The target was the gliding motility lipoprotein GldH from Flavobacteriaceae, and the binder was a nanobody. Residues are numbered sequentially along each chain.

Target sequence: MNNSVWKLEEPVVFEVDIDDINSQQNLFLNVRTDSDYPYRNLYIISKMILPNGAVLKDTLEYEMADAFGNWLGDGLTDVKDNKLYYLEKYKFPRKGTYTFEFYQAMRKRGEIDGIQELKGVTDVGLRIEKIQD

Starting binder sequence: QVQLQESGGGLVQAGGSLRLSCAGSGRSLSTYDIAWFRQAPGKEREFVSSIYVGAGKTVYRDSVKGRFTIARDNAANAVYLQMNSLKPEDTAVYYCAADYIFEDTVYWGQGTQVTVSS

This is the structural model for those sequences.
Amino acid sequence: MNNSVWKLEEPVVFEVDIDDINSQQNLFLNVRTDSDYPYRNLYIISKMILPNGAVLKDTLEYEMADAFGNWLGDGLTDVKDNKLYYLEKYKFPRKGTYTFEFYQAMRKRGEIDGIQELKGVTDVGLRIEKIQD
Amino acid sequence: QVQLQESGGGLVQAGGSLRLSCAGSGRSLSTYDIAWFRQAPGKEREFVSSIYVGAGKTVYRDSVKGRFTIARDNAANAVYLQMNSLKPEDTAVYYCAADYIFEDTVYWGQGTQVTVSS
Repeated sequence: MNNSVWKLEEPVVFEVDIDDINSQQNLFLNVRTDSDYPYRNLYIISKMILPNGAVLKDTLEYEMADAFGNWLGDGLTDVKDNKLYYLEKYKFPRKGTYTFEFYQAMRKRGEIDGIQELKGVTDVGLRIEKIQD
Repeated sequence: QVQLQESGGGLVQAGGSLRLSCAGSGRSLSTYDIAWFRQAPGKEREFVSSIYVGAGKTVYRDSVKGRFTIARDNAANAVYLQMNSLKPEDTAVYYCAADYIFEDTVYWGQGTQVTVSS
């Protein structure tokens, strides 16, 4: 993130080559926040573009703090790491290059337009973990 | 709300070329995923090509790879489909479609006829 700002129409993008279409996998978003993040929740729209051009789009809601205002992410400083489920037990339907795009979808209450510049998100990562027997 | 208008269709002999244009109005296409579909008489509409926001990824139907090229021109608020080495089986009405990530509605143009004679 440039200057720890996640702009509304600027997704975080990952390209991943998938060879394993037989195993179930868990996909996670690793989201790092700092003390400038002012919200209890985080809304994300995900877009997975499959090798054949098919698109899987989801709206994701994550809790970033509990009801008492305690941050849920890991860390000893004001920077917190949040490992968030994206897809559970997902089986990739075909081999090839997948493109993942993640948009912040935050809105202030009562406003039509999204927040143009979301502060306090320093890093977003994608993790794919094979489910082992 | 975006409105789309296709142009550039016509009659061409096999082996020839055409460039289709999908012009946007009302909104900038720079934030929309754009795709071309085609439909021949009596057949289902089929995917041809797409260009995505973000990384600018492009995807092509296997039967048109190497012959067709999709490109975005944000200054002209348009997306183009360059069609080379045209074959009679490419004959169809070609539609562009636009999808904005924060909306669930896909917007369609009116279509432009492409006819490839043998």

Every structure and every outcome below is a structure prediction model's reading of the interface; none was measured in a laboratory.

## Y100E in CDR3

Here is what Y100E was predicted to do to this binder: it lowered affinity. The starting sequence therefore remained the parent sequence. Position 100 lies in CDR3, and the mutation exchanged a large aromatic side chain for a shorter, negatively charged one. The model did not place either the parent or the mutant reliably on the target, so there were no trustworthy contacts to compare. The contacts therefore leave this result unexplained.

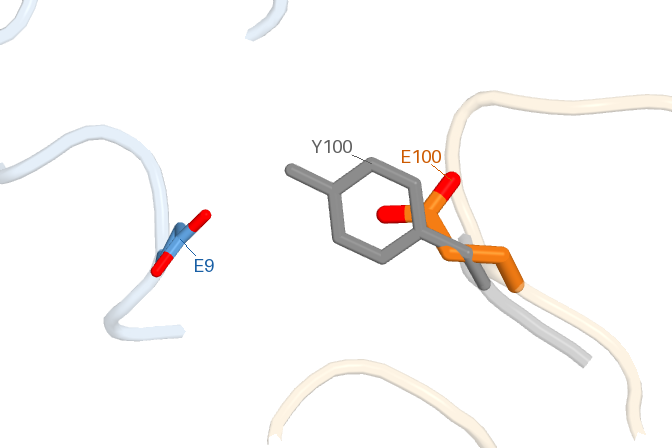
Close-up of Y100E, with the old side chain in gray, the new one in orange and target residue E9 in blue. These views use one predicted model apiece and draw its polar contacts as dashes; some don't hold up in repeat predictions, and the text doesn't count them.

## F102Y in CDR3

With F102Y, the predicted association of the binder with the target seemed to improve, and the mutant became the new parent sequence. The change kept the aromatic ring of CDR3 residue 102 and added a hydroxyl group. The parent had no reliable pose, but in the mutant Y102 lay against L8, E9, I45, Y103 and A105 of the target. Its side chain also hydrogen-bonded to the target backbone at E9 and Q104. The added hydroxyl probably helped, since phenylalanine has no polar group with which to form such bonds.

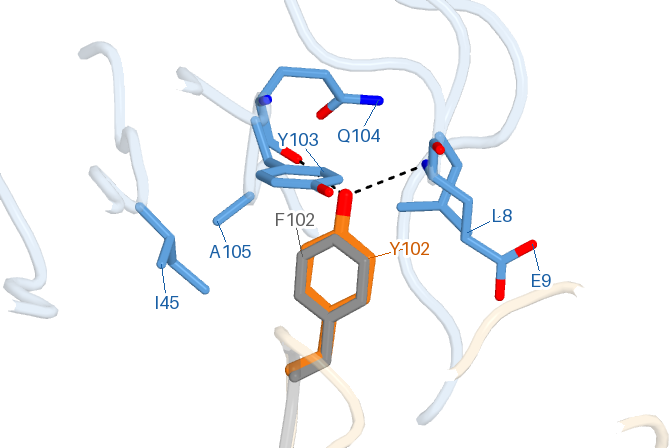
Close-up of F102Y with target residues L8, E9, I45, Y103, Q104 and A105.

## D99E in CDR3

Owing to D99E, the complex was predicted to strengthen, and the mutant was carried forward as the parent sequence. Both side chains are negatively charged, but glutamate is one carbon longer. In the parent, D99 made only slight contact with the target's K57; in the mutant, E99 formed a salt bridge with that lysine. Elsewhere, the binder's I101 lost its packing against the target's K47. The extra length likely let the acid engage the lysine more fully, a gain that seems to have outweighed the lost packing.

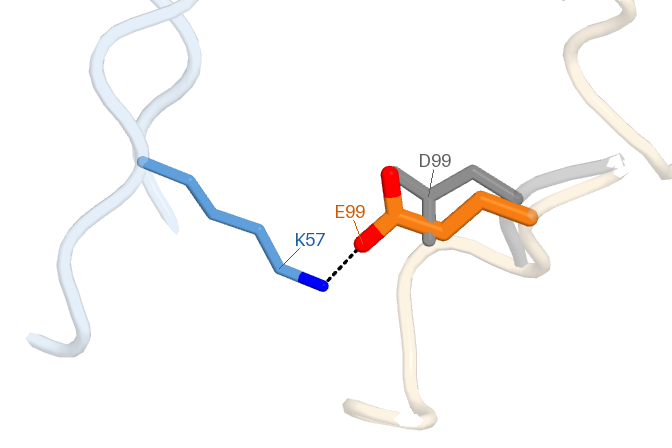
Close-up of D99E with target residue K57.

## K57N in CDR2

K57N, applied to the parent sequence, was predicted to yield a looser binder of the target, and the parent was kept. The binder's own K57, in CDR2, had both hydrogen-bonded to the target's T99 and packed against it. The shorter, uncharged N57 kept the hydrogen bond but lost the packing. Binder residue I101 regained its contact with the target's K47, yet this did not rescue the prediction. The likeliest reason is that asparagine is too short to cover T99 as the lysine chain did.

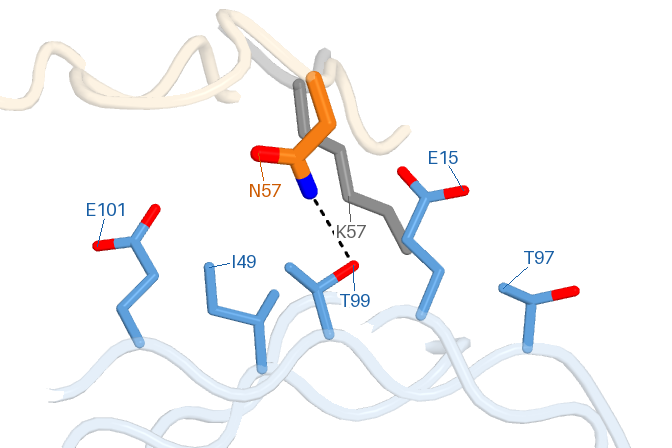
Close-up of K57N with target residues E15, I49, T97, T99 and E101.

## G54Y in CDR2

Here is what G54Y was predicted to do to this binder: it lowered affinity, so the parent sequence stood. G54, which has no side chain, sat in CDR2 in light contact with the target's P11, V13, E101 and Y103. The tyrosine packed more fully on P11 and V13, and I101 of the binder again packed on the target's K47. However, the neighboring A55 lost its backbone hydrogen bond to E101. The bulky ring may have shifted the loop enough to cost that bond, leaving the mutant with more surface contact but a poorer prediction.

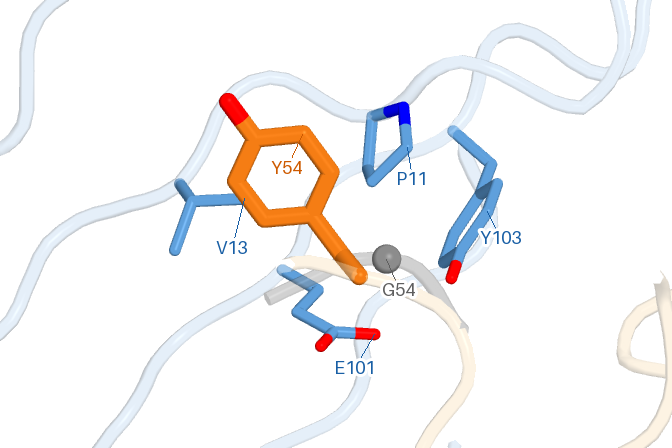
Close-up of G54Y with target residues P11, V13, E101 and Y103.

## A55Y in CDR2

With A55Y, the predicted association of the binder with the target seemed to deteriorate badly, and the parent sequence was retained. In the parent, the small A55 packed on the target's E101 and hydrogen-bonded to it through its own backbone. With tyrosine there, the model no longer gave a dependable pose, so no replacement contacts can be described. Size is the probable problem: A55 sat close against the target, where a large ring would be hard to accommodate.

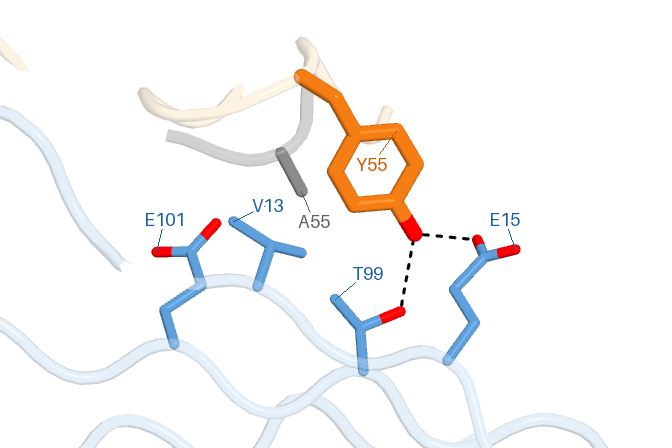
Close-up of A55Y with target residues V13, E15, T99 and E101.

## Y52E in CDR2

Owing to Y52E, the complex was predicted to weaken greatly, and the parent sequence was left unchanged. Y52, in CDR2, had rested on the target's I49 and V55, two hydrophobic residues. The mutation put a charged carboxylate in place of the aromatic ring, and the model lost its confident placement of the binder. A charged group is a poor substitute for a ring against isoleucine and valine, which probably accounts for much of the loss.

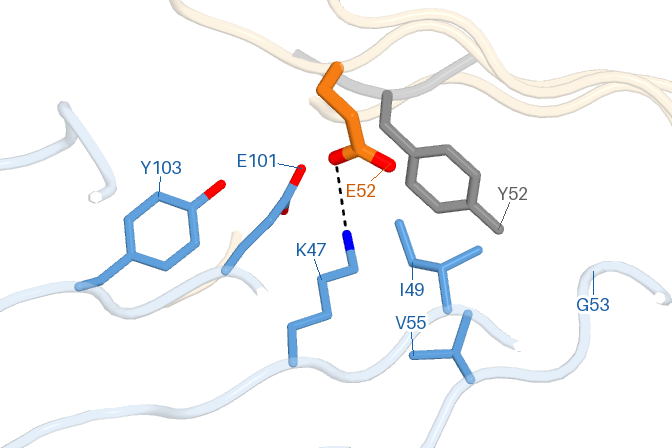
Close-up of Y52E with target residues K47, I49, G53, V55, E101 and Y103.

## G54W in CDR2

G54W, applied to the parent sequence, was predicted to yield a looser binder of the target, and it was not carried forward. As with tyrosine at this position, tryptophan turned the light contact made by G54 into packing on the target's P11 and V13. The binder's I101 also gained contact with the target's K47, while A55 lost its backbone hydrogen bond to E101. The shared pattern suggests that large aromatic side chains at position 54 gain hydrophobic contact at the expense of the adjacent residue's bond.

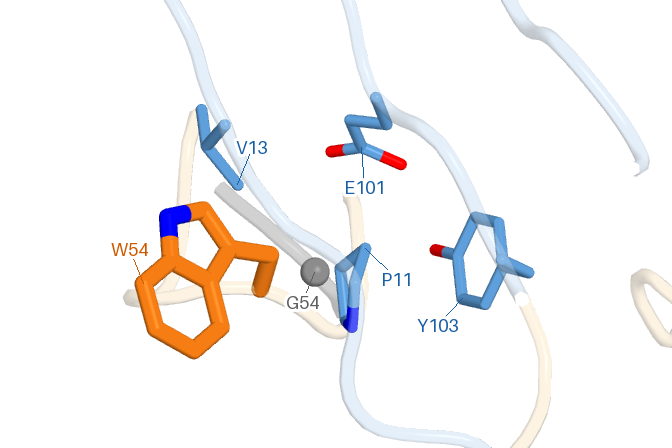
Close-up of G54W with target residues P11, V13, E101 and Y103.

## Y100D in CDR3

Here is what Y100D was predicted to do to this binder: it lowered affinity severely, and the parent sequence stayed in place. By this stage the parent had a defined pose, in which Y100 packed on the target's E9 and hydrogen-bonded to it. With aspartate, that pose was no longer reliable. Aspartate is negatively charged, as is E9, so repulsion probably added to the loss of the aromatic contact. The same reasoning could apply to the earlier Y100E mutant, although no pose was available there to support it.

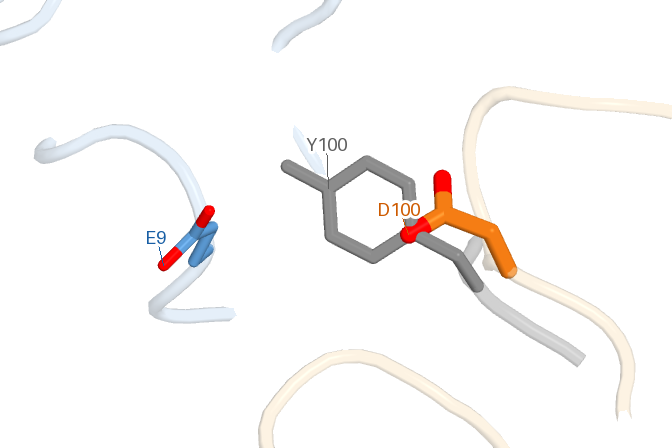
Close-up of Y100D with target residue E9.

## A55V in CDR2

With A55V, the predicted association of the binder with the target seemed to deteriorate, and the parent sequence was kept. Valine is only modestly larger than alanine and, unlike tyrosine here, left a readable interface. V55 packed on the target's V13 but gave up both the packing and the backbone hydrogen bond that A55 had made with E101. New contacts appeared from the binder's V59 to N52 and from I101 to K47. The added hydrophobic bulk apparently did not repay the lost interactions with E101.

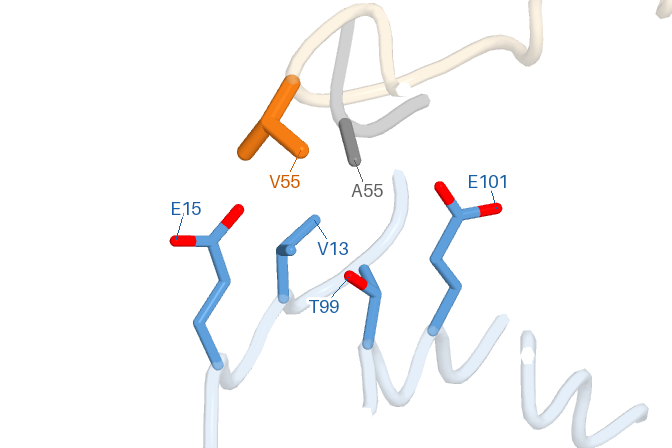
Close-up of A55V with target residues V13, E15, T99 and E101.

## Y52K in CDR2

Owing to Y52K, the complex was predicted to weaken greatly, so the parent sequence remained. The mutation replaced the ring that had packed on the target's I49 and V55 with a flexible, positively charged chain. As with glutamate, the model gave no trustworthy pose. Since opposite charges at position 52 both did badly, the loss of the aromatic surface is a more likely common cause than the sign of the charge.

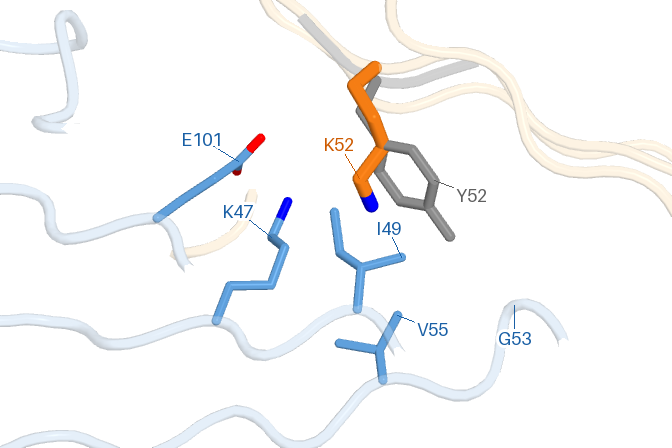
Close-up of Y52K, with the mutant laid onto the earlier design's pose, and target residues K47, I49, G53, V55 and E101.

## A55S in CDR2

A55S, applied to the parent sequence, was predicted to yield a much tighter binder of the target, and it became the new parent. Serine is nearly as small as alanine but carries a hydroxyl. S55 kept the backbone hydrogen bond to E101 and the packing on that residue, then added a side-chain hydrogen bond to E101 and contact with V13. Elsewhere, the binder's E99 gained a salt bridge with the target's K47, and I101 packed on the same lysine, while the binder's K57 lost its hydrogen bond to T99. The small polar side chain probably contributed directly, but the other changes may share in the gain.

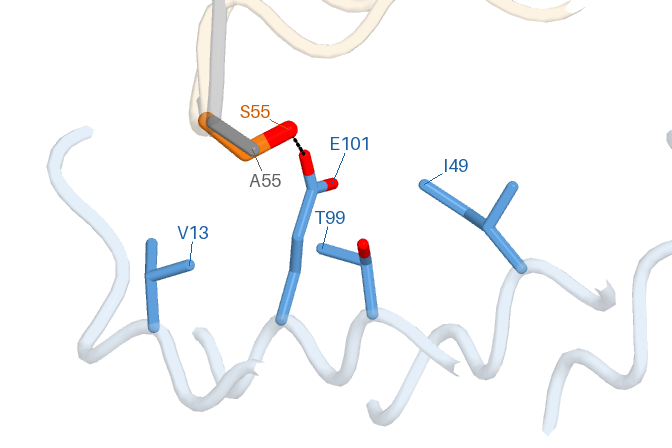
Close-up of A55S with target residues V13, I49, T99 and E101.

## G54Q in CDR2

Here is what G54Q was predicted to do to this binder: it lowered affinity severely, and the parent sequence was retained. Unlike the two aromatic residues tried here, glutamine is polar, and its side chain hydrogen-bonded to the target backbone at E9 while packing on E9 and P11. The light contacts of G54 with V13, E101 and Y103 were gone. That exchange does not account for so large a loss; the cost of any side chain at this position is one possibility.

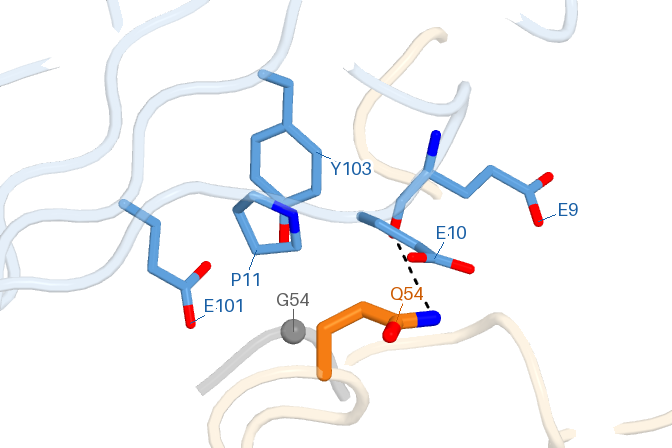
Close-up of G54Q with target residues E9, E10, P11, E101 and Y103.

## Y52D in CDR2

With Y52D, the predicted association of the binder with the target seemed to deteriorate, and the parent sequence was kept. In this parent, Y52 packed on the target's K47, I49 and V55. D52 formed a salt bridge with K47 and still touched I49, but it lost V55 and brought its negative charge near that of E101. Framework residue F47 of the binder also lost its contact with G53, and the binder's K57 moved its packing from T99 to I49. The new salt bridge apparently did not compensate for the missing ring.

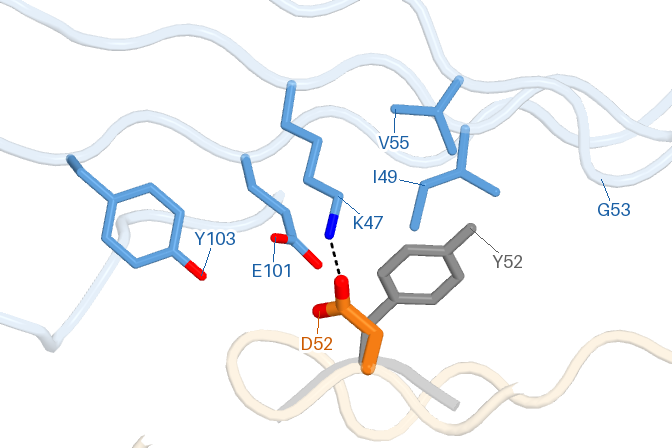
Close-up of Y52D with target residues K47, I49, G53, V55, E101 and Y103.

## E99W in CDR3

Owing to E99W, the complex was predicted to weaken greatly, leaving the parent sequence in place. E99 had formed salt bridges with the target's K47 and K57. W99 kept no steady contact with the target. The binder's D104 took up a salt bridge with the target's K57, and Y52 hydrogen-bonded to the backbone of G53, but Y52 no longer packed on K47 and the binder's K57 left T99. An uncharged ring cannot pair with two lysines as glutamate did, which probably explains much of the drop.

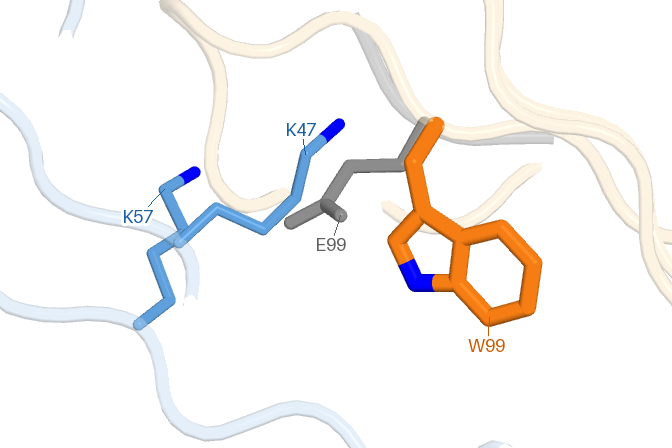
Close-up of E99W with target residues K47 and K57.

## Y52F in CDR2

Y52F, applied to the parent sequence, was predicted to yield a binder of the target equivalent to the parent, which was kept. The mutation removed only the hydroxyl of Y52. F52 packed on the same three target residues, K47, I49 and V55. The hydroxyl therefore seems dispensable here, and the aromatic ring appears to be what matters.

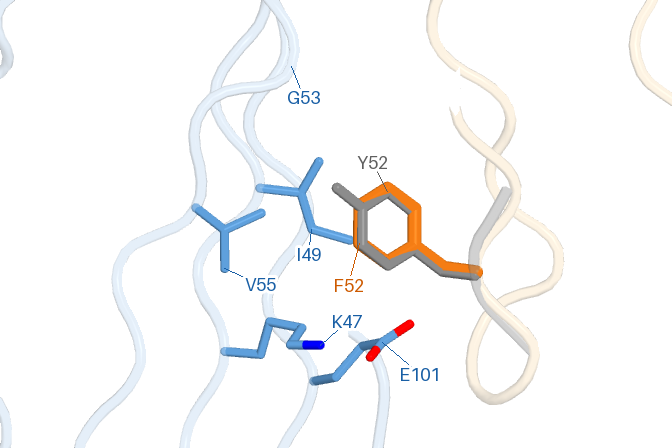
Close-up of Y52F with target residues K47, I49, G53, V55 and E101.

## Final sequence

The best predicted design was the parent carrying F102Y, D99E and A55S, expected to bind far better than the starting sequence.

Final binder sequence: QVQLQESGGGLVQAGGSLRLSCAGSGRSLSTYDIAWFRQAPGKEREFVSSIYVGSGKTVYRDSVKGRFTIARDNAANAVYLQMNSLKPEDTAVYYCAAEYIYEDTVYWGQGTQVTVSS

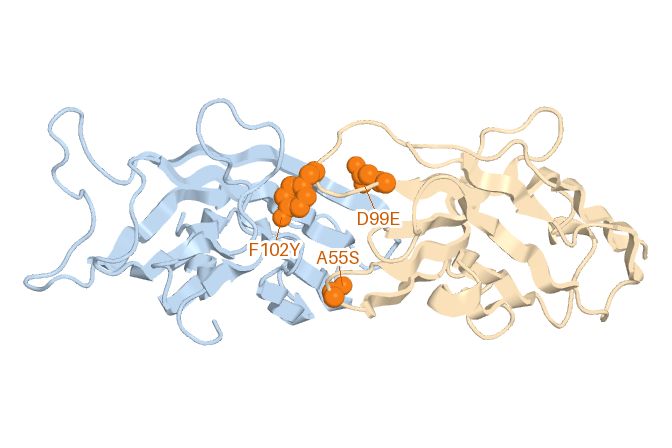
The whole final complex, with the target in pale blue, the binder in pale orange and the side chains that differ from the start shown as orange spheres.

## What the predictions favor

In CDR3, the predictions favor an acid at position 99 that is long enough to reach the target's K47 and K57; aspartate did less well, and tryptophan did badly. Position 100 calls for tyrosine beside the target's E9, while acidic residues there are best avoided. At position 102, tyrosine was favored over phenylalanine, joining a broad aromatic contact to hydrogen bonds with the target backbone.

In CDR2, position 52 needs an aromatic ring over K47, I49 and V55. Tyrosine and phenylalanine were equivalent, whereas acidic and basic replacements all did worse. Position 54 favors glycine: tyrosine, tryptophan and glutamine each gained contacts yet lost predicted affinity. Position 55 wants a small side chain, preferably serine, facing E101; valine and tyrosine were both unfavorable. At position 57, lysine was preferred to asparagine, the only alternative tried.

Overall, this target appears to want aromatic rings over its hydrophobic patches, a well-reaching acid for its lysines, and small residues where CDR2 runs close to E101. Extra contact alone was a poor guide, because several mutants gained packing and still fared worse.